Tuning a nanobody against a DUF3471 domain-containing protein

The surface this nanobody covers is a set of strands and neighbouring loops, where charged and polar side chains lie beside hydrophobic ones. It belongs to a DUF3471 domain-containing protein from Blastocatellia, and the sequence shown may be one domain of that protein.

Target: MLVLSLTAFAQRRAIPPVSIEGTYDNLTVGRESGDLEGIRVILIDGGGGIYAIVQQAEGGVELPAPATTLVTVKGTDISFSVKFPGHDESQNFSGKVSASGLRLRSDGRQIFLKRKKC

Starting nanobody: QVQLQESGGGLVQAGGSLRLSCAASGSIDRIHSVDWDRQAPGKQRELVATIISDGDTYYADSVKGRFTISRDNAKNTVYLQMNSLKPEDTAVYYCNADVRVDGRWGKSYWGQGTQVTVSS

Structure prediction before any mutation:
């Protein structure tokens, strides 16, 4: 089966089994405050590339309005820059996607966001 | 402030085992996750394993089934048990703690690293 062999070959050597698209977060409810803490990143094919929909908890029980941006993708490495609503400056992110989640780095900080099922 | 101290690195033959330790001290009550990362000479630092405050664990595909991350809360120490070691596992291993400081973004603390060398 020539087509099957080429497909299987490409998957094993050229395309990693990990899909970039998905929902990733480290959201929890703060034990003392009761506020939502953490960040959510949704990576999705927007037709012209991969986009990130990013929501960062800011001290309440609900996530604020999302920031959306185009994502630079190189294999499983990603980077993007967003300006969150109500913030004066953009924040740069870089990260790596795996089967387990998304490792994000920004401003000398590094966090792990679980890949969400759905 | 959180301080992390790695230990347990060394020289080991392929097929052998090592256990790395990451002892945490300071203001550790807000640690949400601990990672083990590694960096081989001339390569970028890569994630090896993660343990989350709820006990969930995650592994890079290259180490899955061979490495186990665990936590001892009484000693405030995270371990990386590394079995069936390969020369490709040779690297400096770093632990990193994600600490919640406010409601939105973690603060990262890094250890100094411990060298693991796997001879063929």
């Amino acid at each position: 089966m020539l087509v099957l062999s080429l497909t299987a070959f490409a998957q094993r050597r050229a395309i990693p089994p990990v899909s970039i698209e998905g929902t990733y977060d480290n959201l929890t409810v703060g034990r003392e405050s009761g506020d939502l803490e953490g960040i959510r990143v949704i990576l999705i094919d927007g037709g012209g590339g991969i986009y990130a929909i990013v929501q960062q908890a800011e001290g309440g029980v609900e996530l604020p309005a999302p920031a959306t941006t185009l994502v630079t993708v190189k294999g499983t490495d990603i980077s993007f820059s967003v300006k969150f609503p109500g913030h004066d400056e953009s924040q740069n992110f870089s990260g790596k996607v795996s089967a387990s989640g998304l490792r994000l780095r920004s401003d000398g900080r590094q966090i792990f966001l679980k890949r969400k099922k759905c | 402030q959180v301080q992390l101290q790695e230990s347990g690195g060394g020289l080991v033959q392929a097929g052998g085992s090592l256990r790395l330790s990451c002892a945490a001290s300071g203001s550790i009550d807000r640690i949400h996750s601990v990672d083990w990362d590694r960096q081989a000479p001339g390569k970028q630092r890569e994630l090896v394993a993660t343990i989350i405050s709820d006990g969930d664990t995650y592994y890079a595909d290259s180490v899955k089934g061979r490495f186990t991350i665990s936590r001892d809360n009484a000693k405030n120490t995270v371990y990386l048990q590394m079995n069936s070691l390969k020369p490709e596992d040779t690297a400096v291993y770093y632990c990193n703690a994600d600490v919640r400081v406010d409601g939105r973004w973690g603060k990262s603390y890094w250890g100094q690293g411990t060298q693991v060398t796997v001879s063929s």

Every structure and effect described here is computed by prediction, not measured. Residues are numbered sequentially along each chain, not by an antibody scheme. All substitutions are in the binder, and each mutant is made from and compared with the incumbent, the best design so far.

At the start, binder R30 and R100 form salt bridges with target E37, binder D35 with target R103, and binder D54 and D56 with target K114. Framework L47 rests against target R103 and F112, while W105 in CDR3 lies on a patch that includes target I39, F93 and I111.

For this binder, Y58N is predicted to help binding. The CDR2 tyrosine touches target S100, F112 and K114, whereas the smaller asparagine touches only F112. The pose shifts, bringing binder H32 against target N26 and E37, while binder I52 and D54 leave target K114 and binder R100 loses its hydrogen bond to target N26. The gain may come from this rearrangement more than from the asparagine itself. The mutant becomes the incumbent.

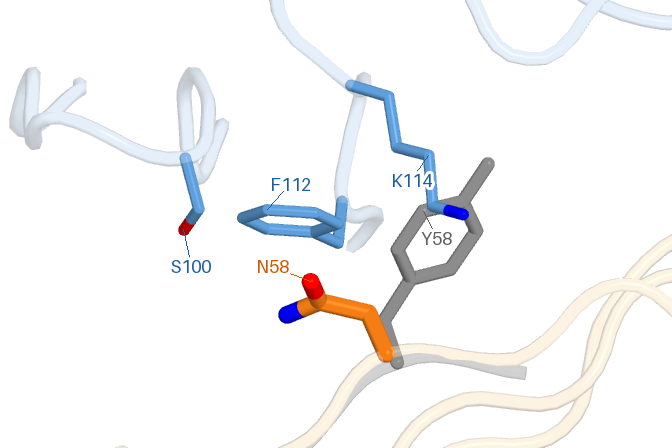
Y58N beside target S100, F112 and K114, with the old binder laid onto the new pose, the old side chain gray, the new one orange and target residues blue. Throughout, dashed lines are the polar contacts of just the one model drawn; the text goes by what most predictions agree on, which may be fewer bonds.

In silico, I52L/W105F should lower affinity sharply. In the shifted pose, I52 in CDR2 sits against target N26 and T28, and W105 against target E37. Leucine moves a branch point and phenylalanine shrinks the ring system, but the mutant has no reliable pose, and the two effects cannot be separated here.

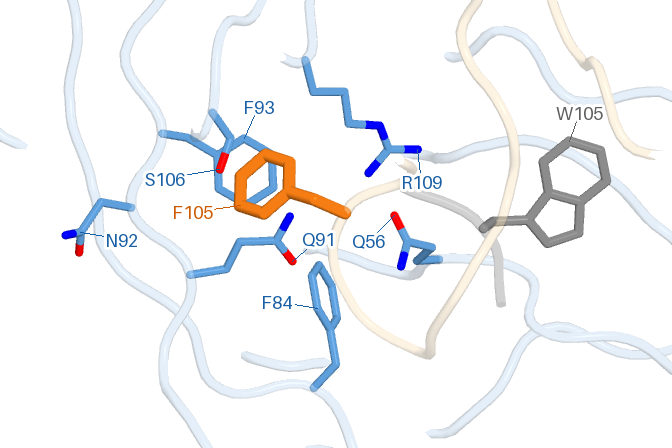
W105F overlaid on the earlier pose, near target Q56, F93 and R109.

The short version for T50V: likely much worse binding. T50 in CDR2 only grazes target F112. Valine has almost the same shape but lacks the hydroxyl, so polarity may matter here, although so faint a contact does not explain why no convincing complex emerges.

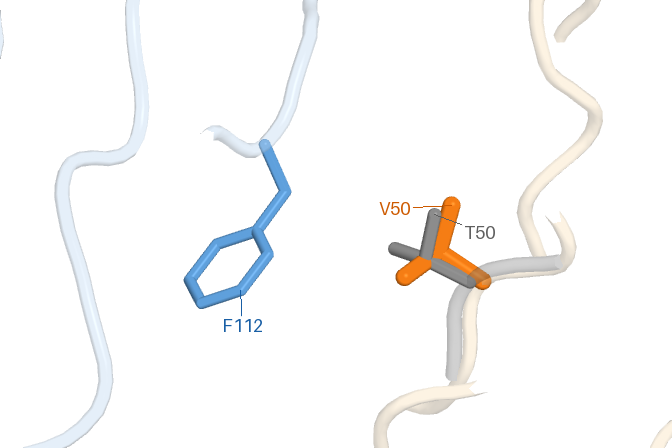
T50V overlaid on the earlier pose, beside target F112.

D98Y is predicted to hinder binding severely. This CDR3 aspartate forms a salt bridge with target R109 and lies against I111. Tyrosine removes the charge and adds a bulky ring, and either change could account for the uncertain pose.

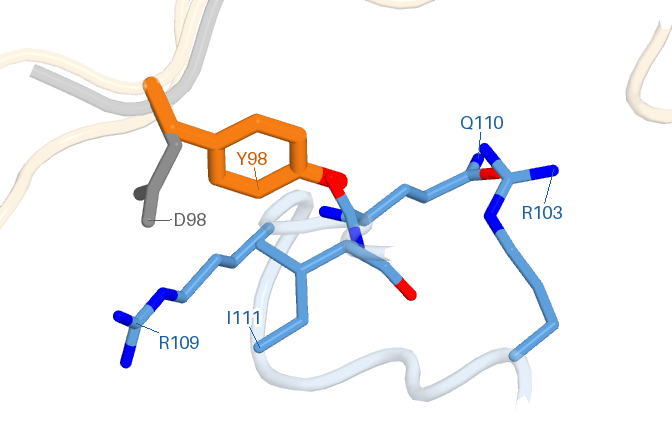
D98Y overlaid on the earlier pose, near target R109 and I111.

Computed affinity falls steeply with S53D/S108A. S53 in CDR2 hydrogen-bonds to target T28 and E37, and S108 in CDR3 touches target R109. Aspartate would put a negative charge next to E37, and alanine removes a hydroxyl. Either could be what unsettles the complex.

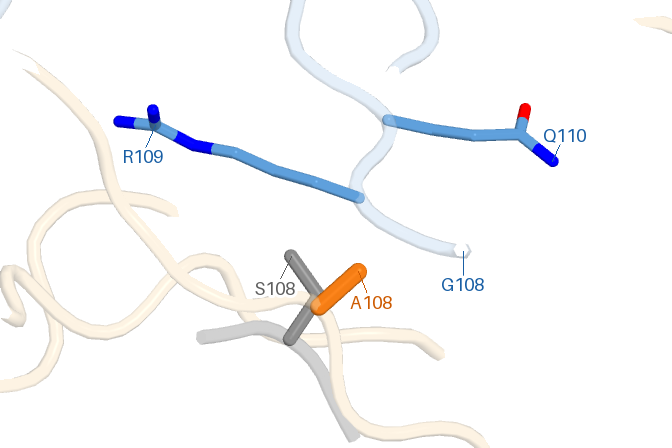
S108A overlaid on the earlier pose, near target G108, R109 and Q110.

For R30Y, the forecast is much weaker binding. The CDR1 arginine lies along target E37 and pairs with its carboxylate. Tyrosine cannot supply that positive charge, which plausibly explains why the mutant finds no dependable position.

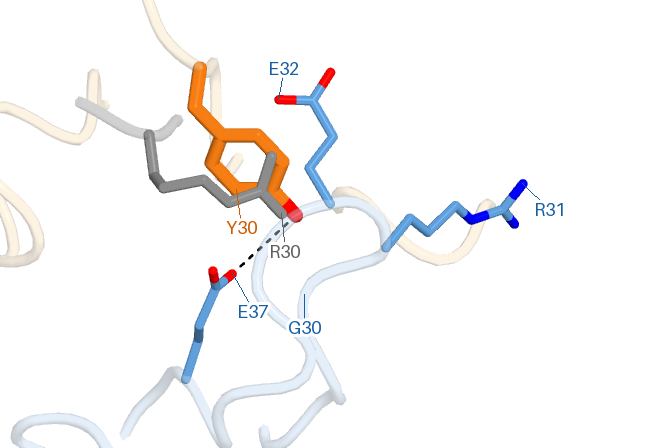
R30Y near target R31, E32 and E37.

For this binder, D35Q/D56Q is expected to do great harm to binding. D35 in CDR1 pairs with target R103, and D56 in CDR2 with target K114. Glutamine can hydrogen-bond but is neutral, so both salt bridges are forfeited. The pose becomes unreliable, with neither substitution tested alone.

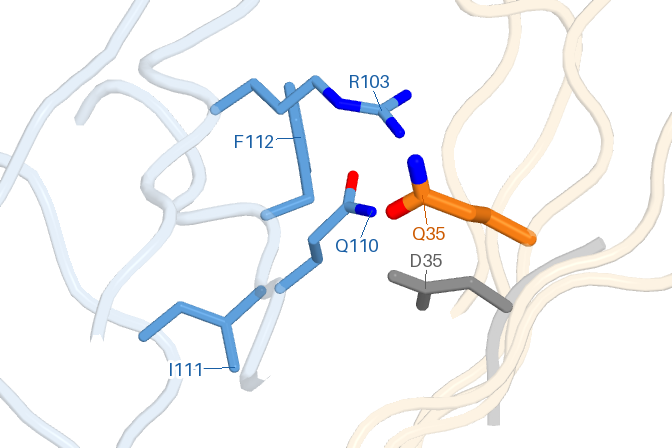
D35Q near target R103, Q110 and F112.

In silico, G106V should cut affinity drastically. G106 in CDR3 makes only marginal contact with target R109, which says little about why the mutant cannot be placed. Glycine permits backbone angles that valine disfavors, so the cause may lie in the shape of the loop.

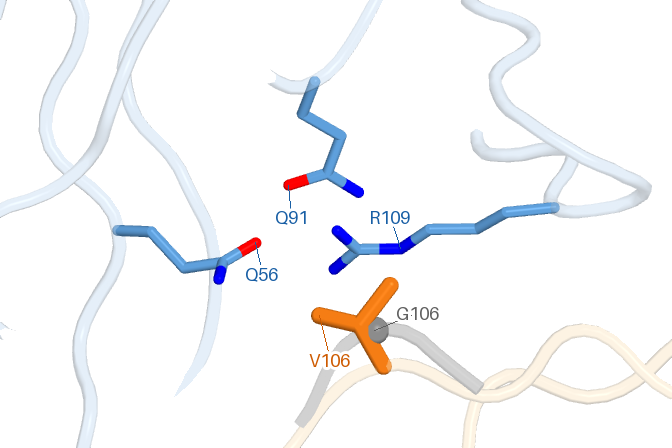
G106V overlaid on the earlier pose, near target Q56, Q91 and R109.

The verdict on N58Q/R104G is likely far poorer binding. N58 rests on target F112, and R104 in CDR3 hydrogen-bonds to target H87. Glutamine lengthens the first side chain, while glycine removes the second and loosens the loop. No clear pose remains to show which matters more.

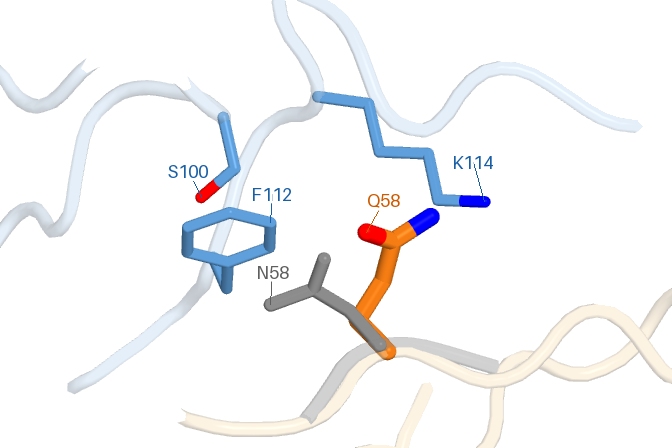
N58Q overlaid on the earlier pose, beside target S100, F112 and K114.

R30N/S53R is modelled as a major hindrance to binding. Both original residues engage target E37, R30 by a salt bridge and S53 by a hydrogen bond, and S53 also bonds to target T28. The mutant still offers an arginine nearby yet has no credible pose, suggesting that the placement of the charge, or room at position 53, matters.

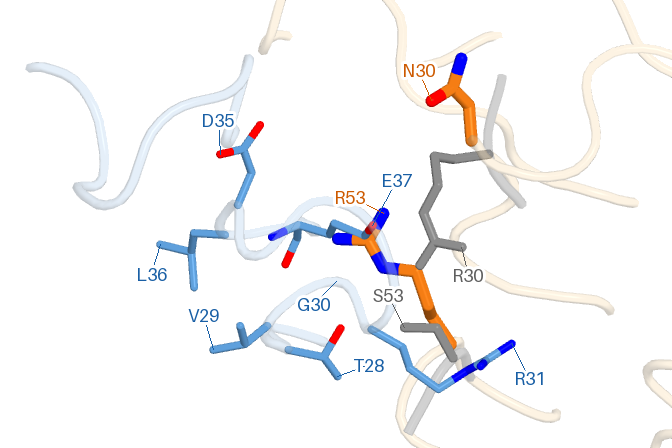
R30N/S53R overlaid on the earlier pose, near target T28, R31 and E37.

H32Y should lower predicted affinity a great deal. H32 in CDR1 nestles among target N26, T28, E37 and G38, hydrogen-bonding to the N26 backbone and to E37. The longer tyrosine probably cannot reproduce the bonds of the compact imidazole, and the pose is left in doubt.

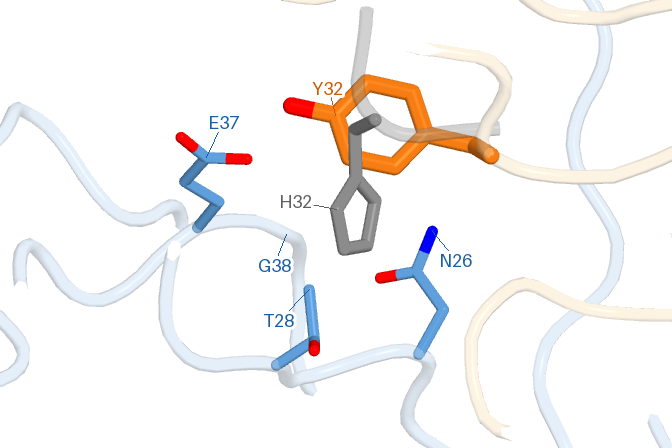
H32Y among target N26, T28, E37 and G38.

The short version for I52L/R100K: likely better binding. Leucine keeps the contacts of isoleucine with target N26 and T28. R100 in CDR3 by now only brushes target D35 and E58, and lysine makes no consistent contact. Elsewhere, binder H32 gains a hydrogen bond to target T28, and binder R104 loses its bond to target H87. Neither substitution can take sole credit, but the tolerance of leucine here casts suspicion on W105F in the earlier pair. The double mutant becomes the incumbent.

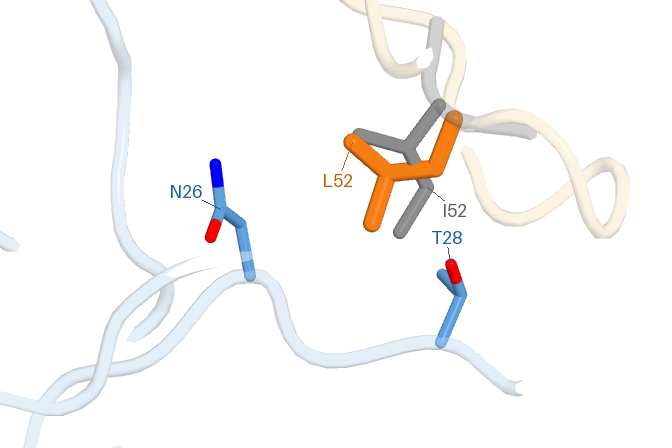
I52L beside target N26 and T28.

For this binder, D54Q is predicted to weaken binding greatly. D54 in CDR2 lies against target T28, without the salt bridge it had at the start. Glutamine is longer and neutral, but this modest contact does not readily explain the loss of a defined pose.

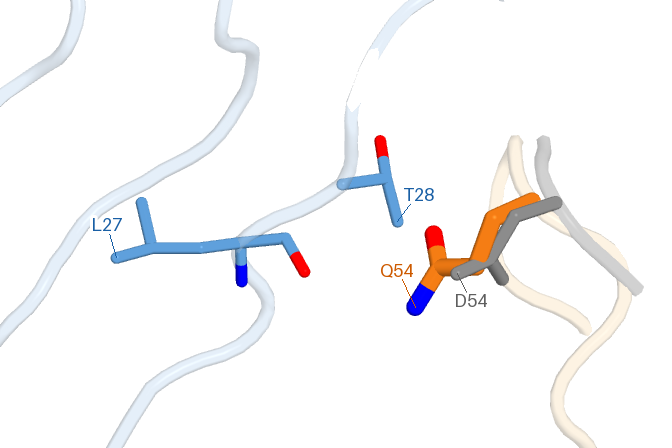
D54Q overlaid on the earlier pose, near target L27 and T28.

In silico, N58Y should raise affinity. The asparagine now touches target F112 and K114, and the restored tyrosine covers S100 and F112, a reasonable setting for an aromatic ring. Binder D98 gains packing against target R109, while binder N96 loses a hydrogen bond to the backbone of target Q110. This reverses the first substitution, yet both steps are favored, so the preference at position 58 seems to depend on the pose and the surrounding sequence. The mutant is the new incumbent.

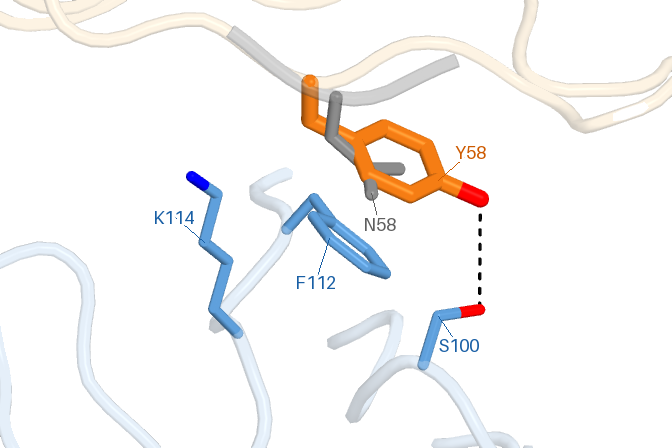
N58Y beside target S100, F112 and K114.

The outlook for D54S is likely much worse binding. Serine shortens the side chain that meets target T28, and no trustworthy pose results. Since a longer and a shorter neutral residue both fare badly, the carboxylate may matter, perhaps by supporting the CDR2 turn.

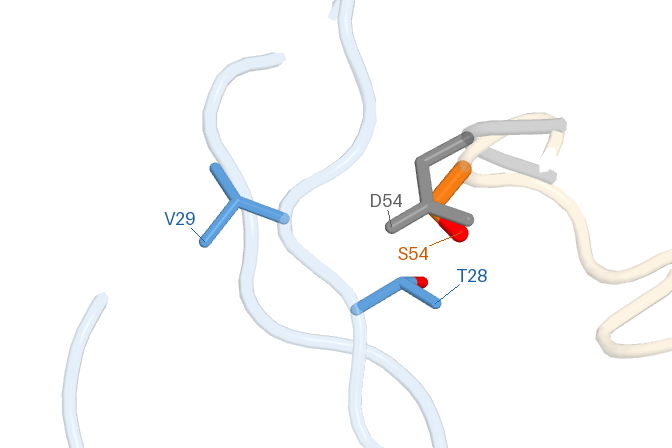
D54S overlaid on the earlier pose, near target T28 and V29.

T50L is expected to hinder binding badly. Threonine still only skims target F112, and the larger leucine yields no settled complex. Valine and leucine both remove the hydroxyl, which hints at a role for it that the target contacts do not reveal.

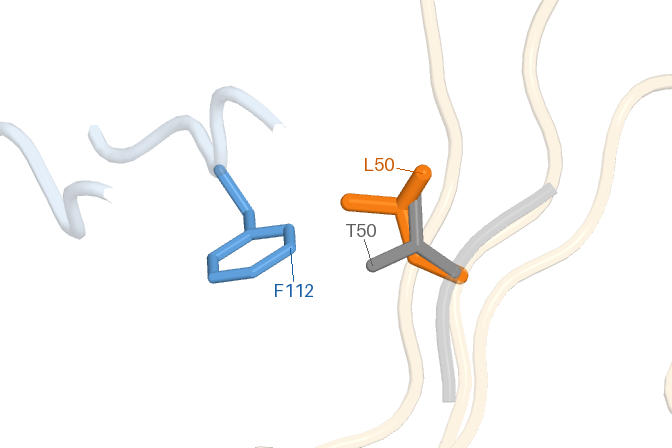
T50L overlaid on the earlier pose, beside target F112.

Modelled affinity drops heavily with D54S/D98G. Besides altering the contact with target T28, the pair strips away the side chain that lies on target I111 and forms a salt bridge with R109. The pose is again indeterminate, but D54S alone has that effect, so the mutant tells little about D98G.

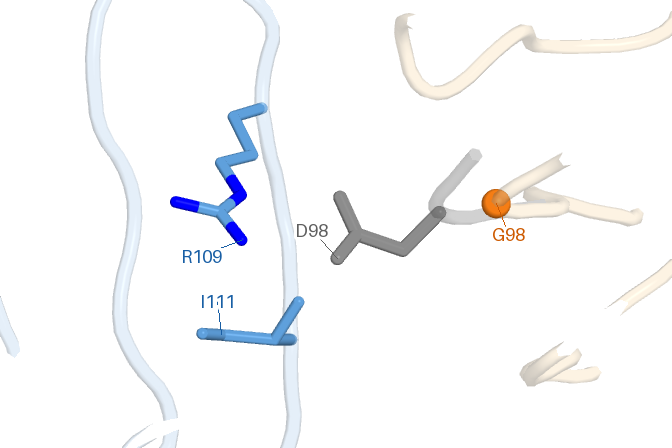
D98G overlaid on the earlier pose, near target R109 and I111.

For Y58E, the call is likely worse binding. Glutamate keeps contact with target S100 and F112 and reaches K114, though without a salt bridge. Binder T50 gains packing on target F112, while binder D98 loses packing on target R109. A carboxylate is probably a poorer neighbour for F112 than a neutral side chain, and the incumbent stands.

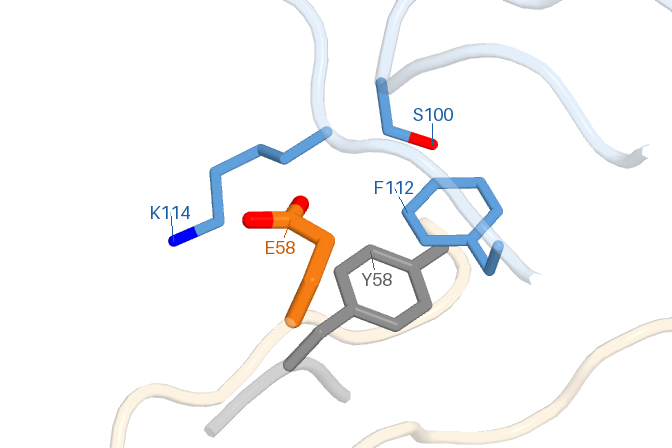
Y58E beside target S100, F112 and K114.

The best design overall is the start plus I52L/R100K, with position 58 back at tyrosine. It is predicted to bind far better than the start, and its modelled interface is well defined.

Final nanobody: QVQLQESGGGLVQAGGSLRLSCAASGSIDRIHSVDWDRQAPGKQRELVATILSDGDTYYADSVKGRFTISRDNAKNTVYLQMNSLKPEDTAVYYCNADVKVDGRWGKSYWGQGTQVTVSS

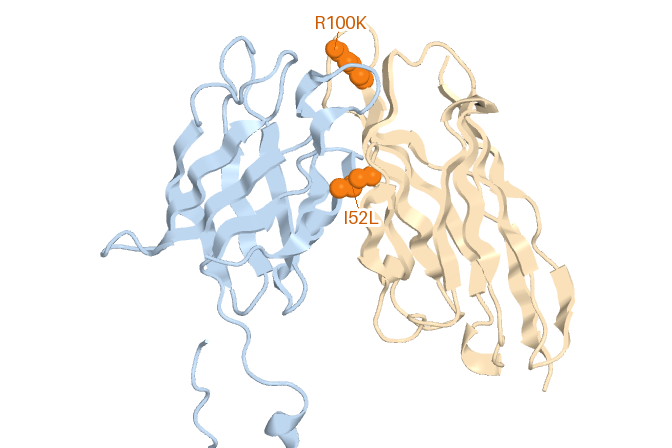
The final complex, with the target pale blue, the binder pale orange and the side chains that differ from the start as orange spheres.

The predictions favor a binder that meets target N26, T28 and E37 with a positive arginine at 30, a compact hydrogen-bonding histidine at 32 and a small serine at 53, alongside leucine at 52 and aspartate at 54. The target's basic residues are matched by aspartates in the final model: binder D98 with R109, D56 with K114 and framework D37 with R103. Target F112 is covered by binder L47 and Y58, although the best residue at 58 depends on context. Binder W105 rests on target E37 and seems worth keeping, whereas position 100 needs no steady contact. The predictions argue against neutralizing the salt-bridge partners, enlarging H32, putting glutamate at 58, or replacing T50, D54 or G106, which appear to matter more than their light contacts suggest.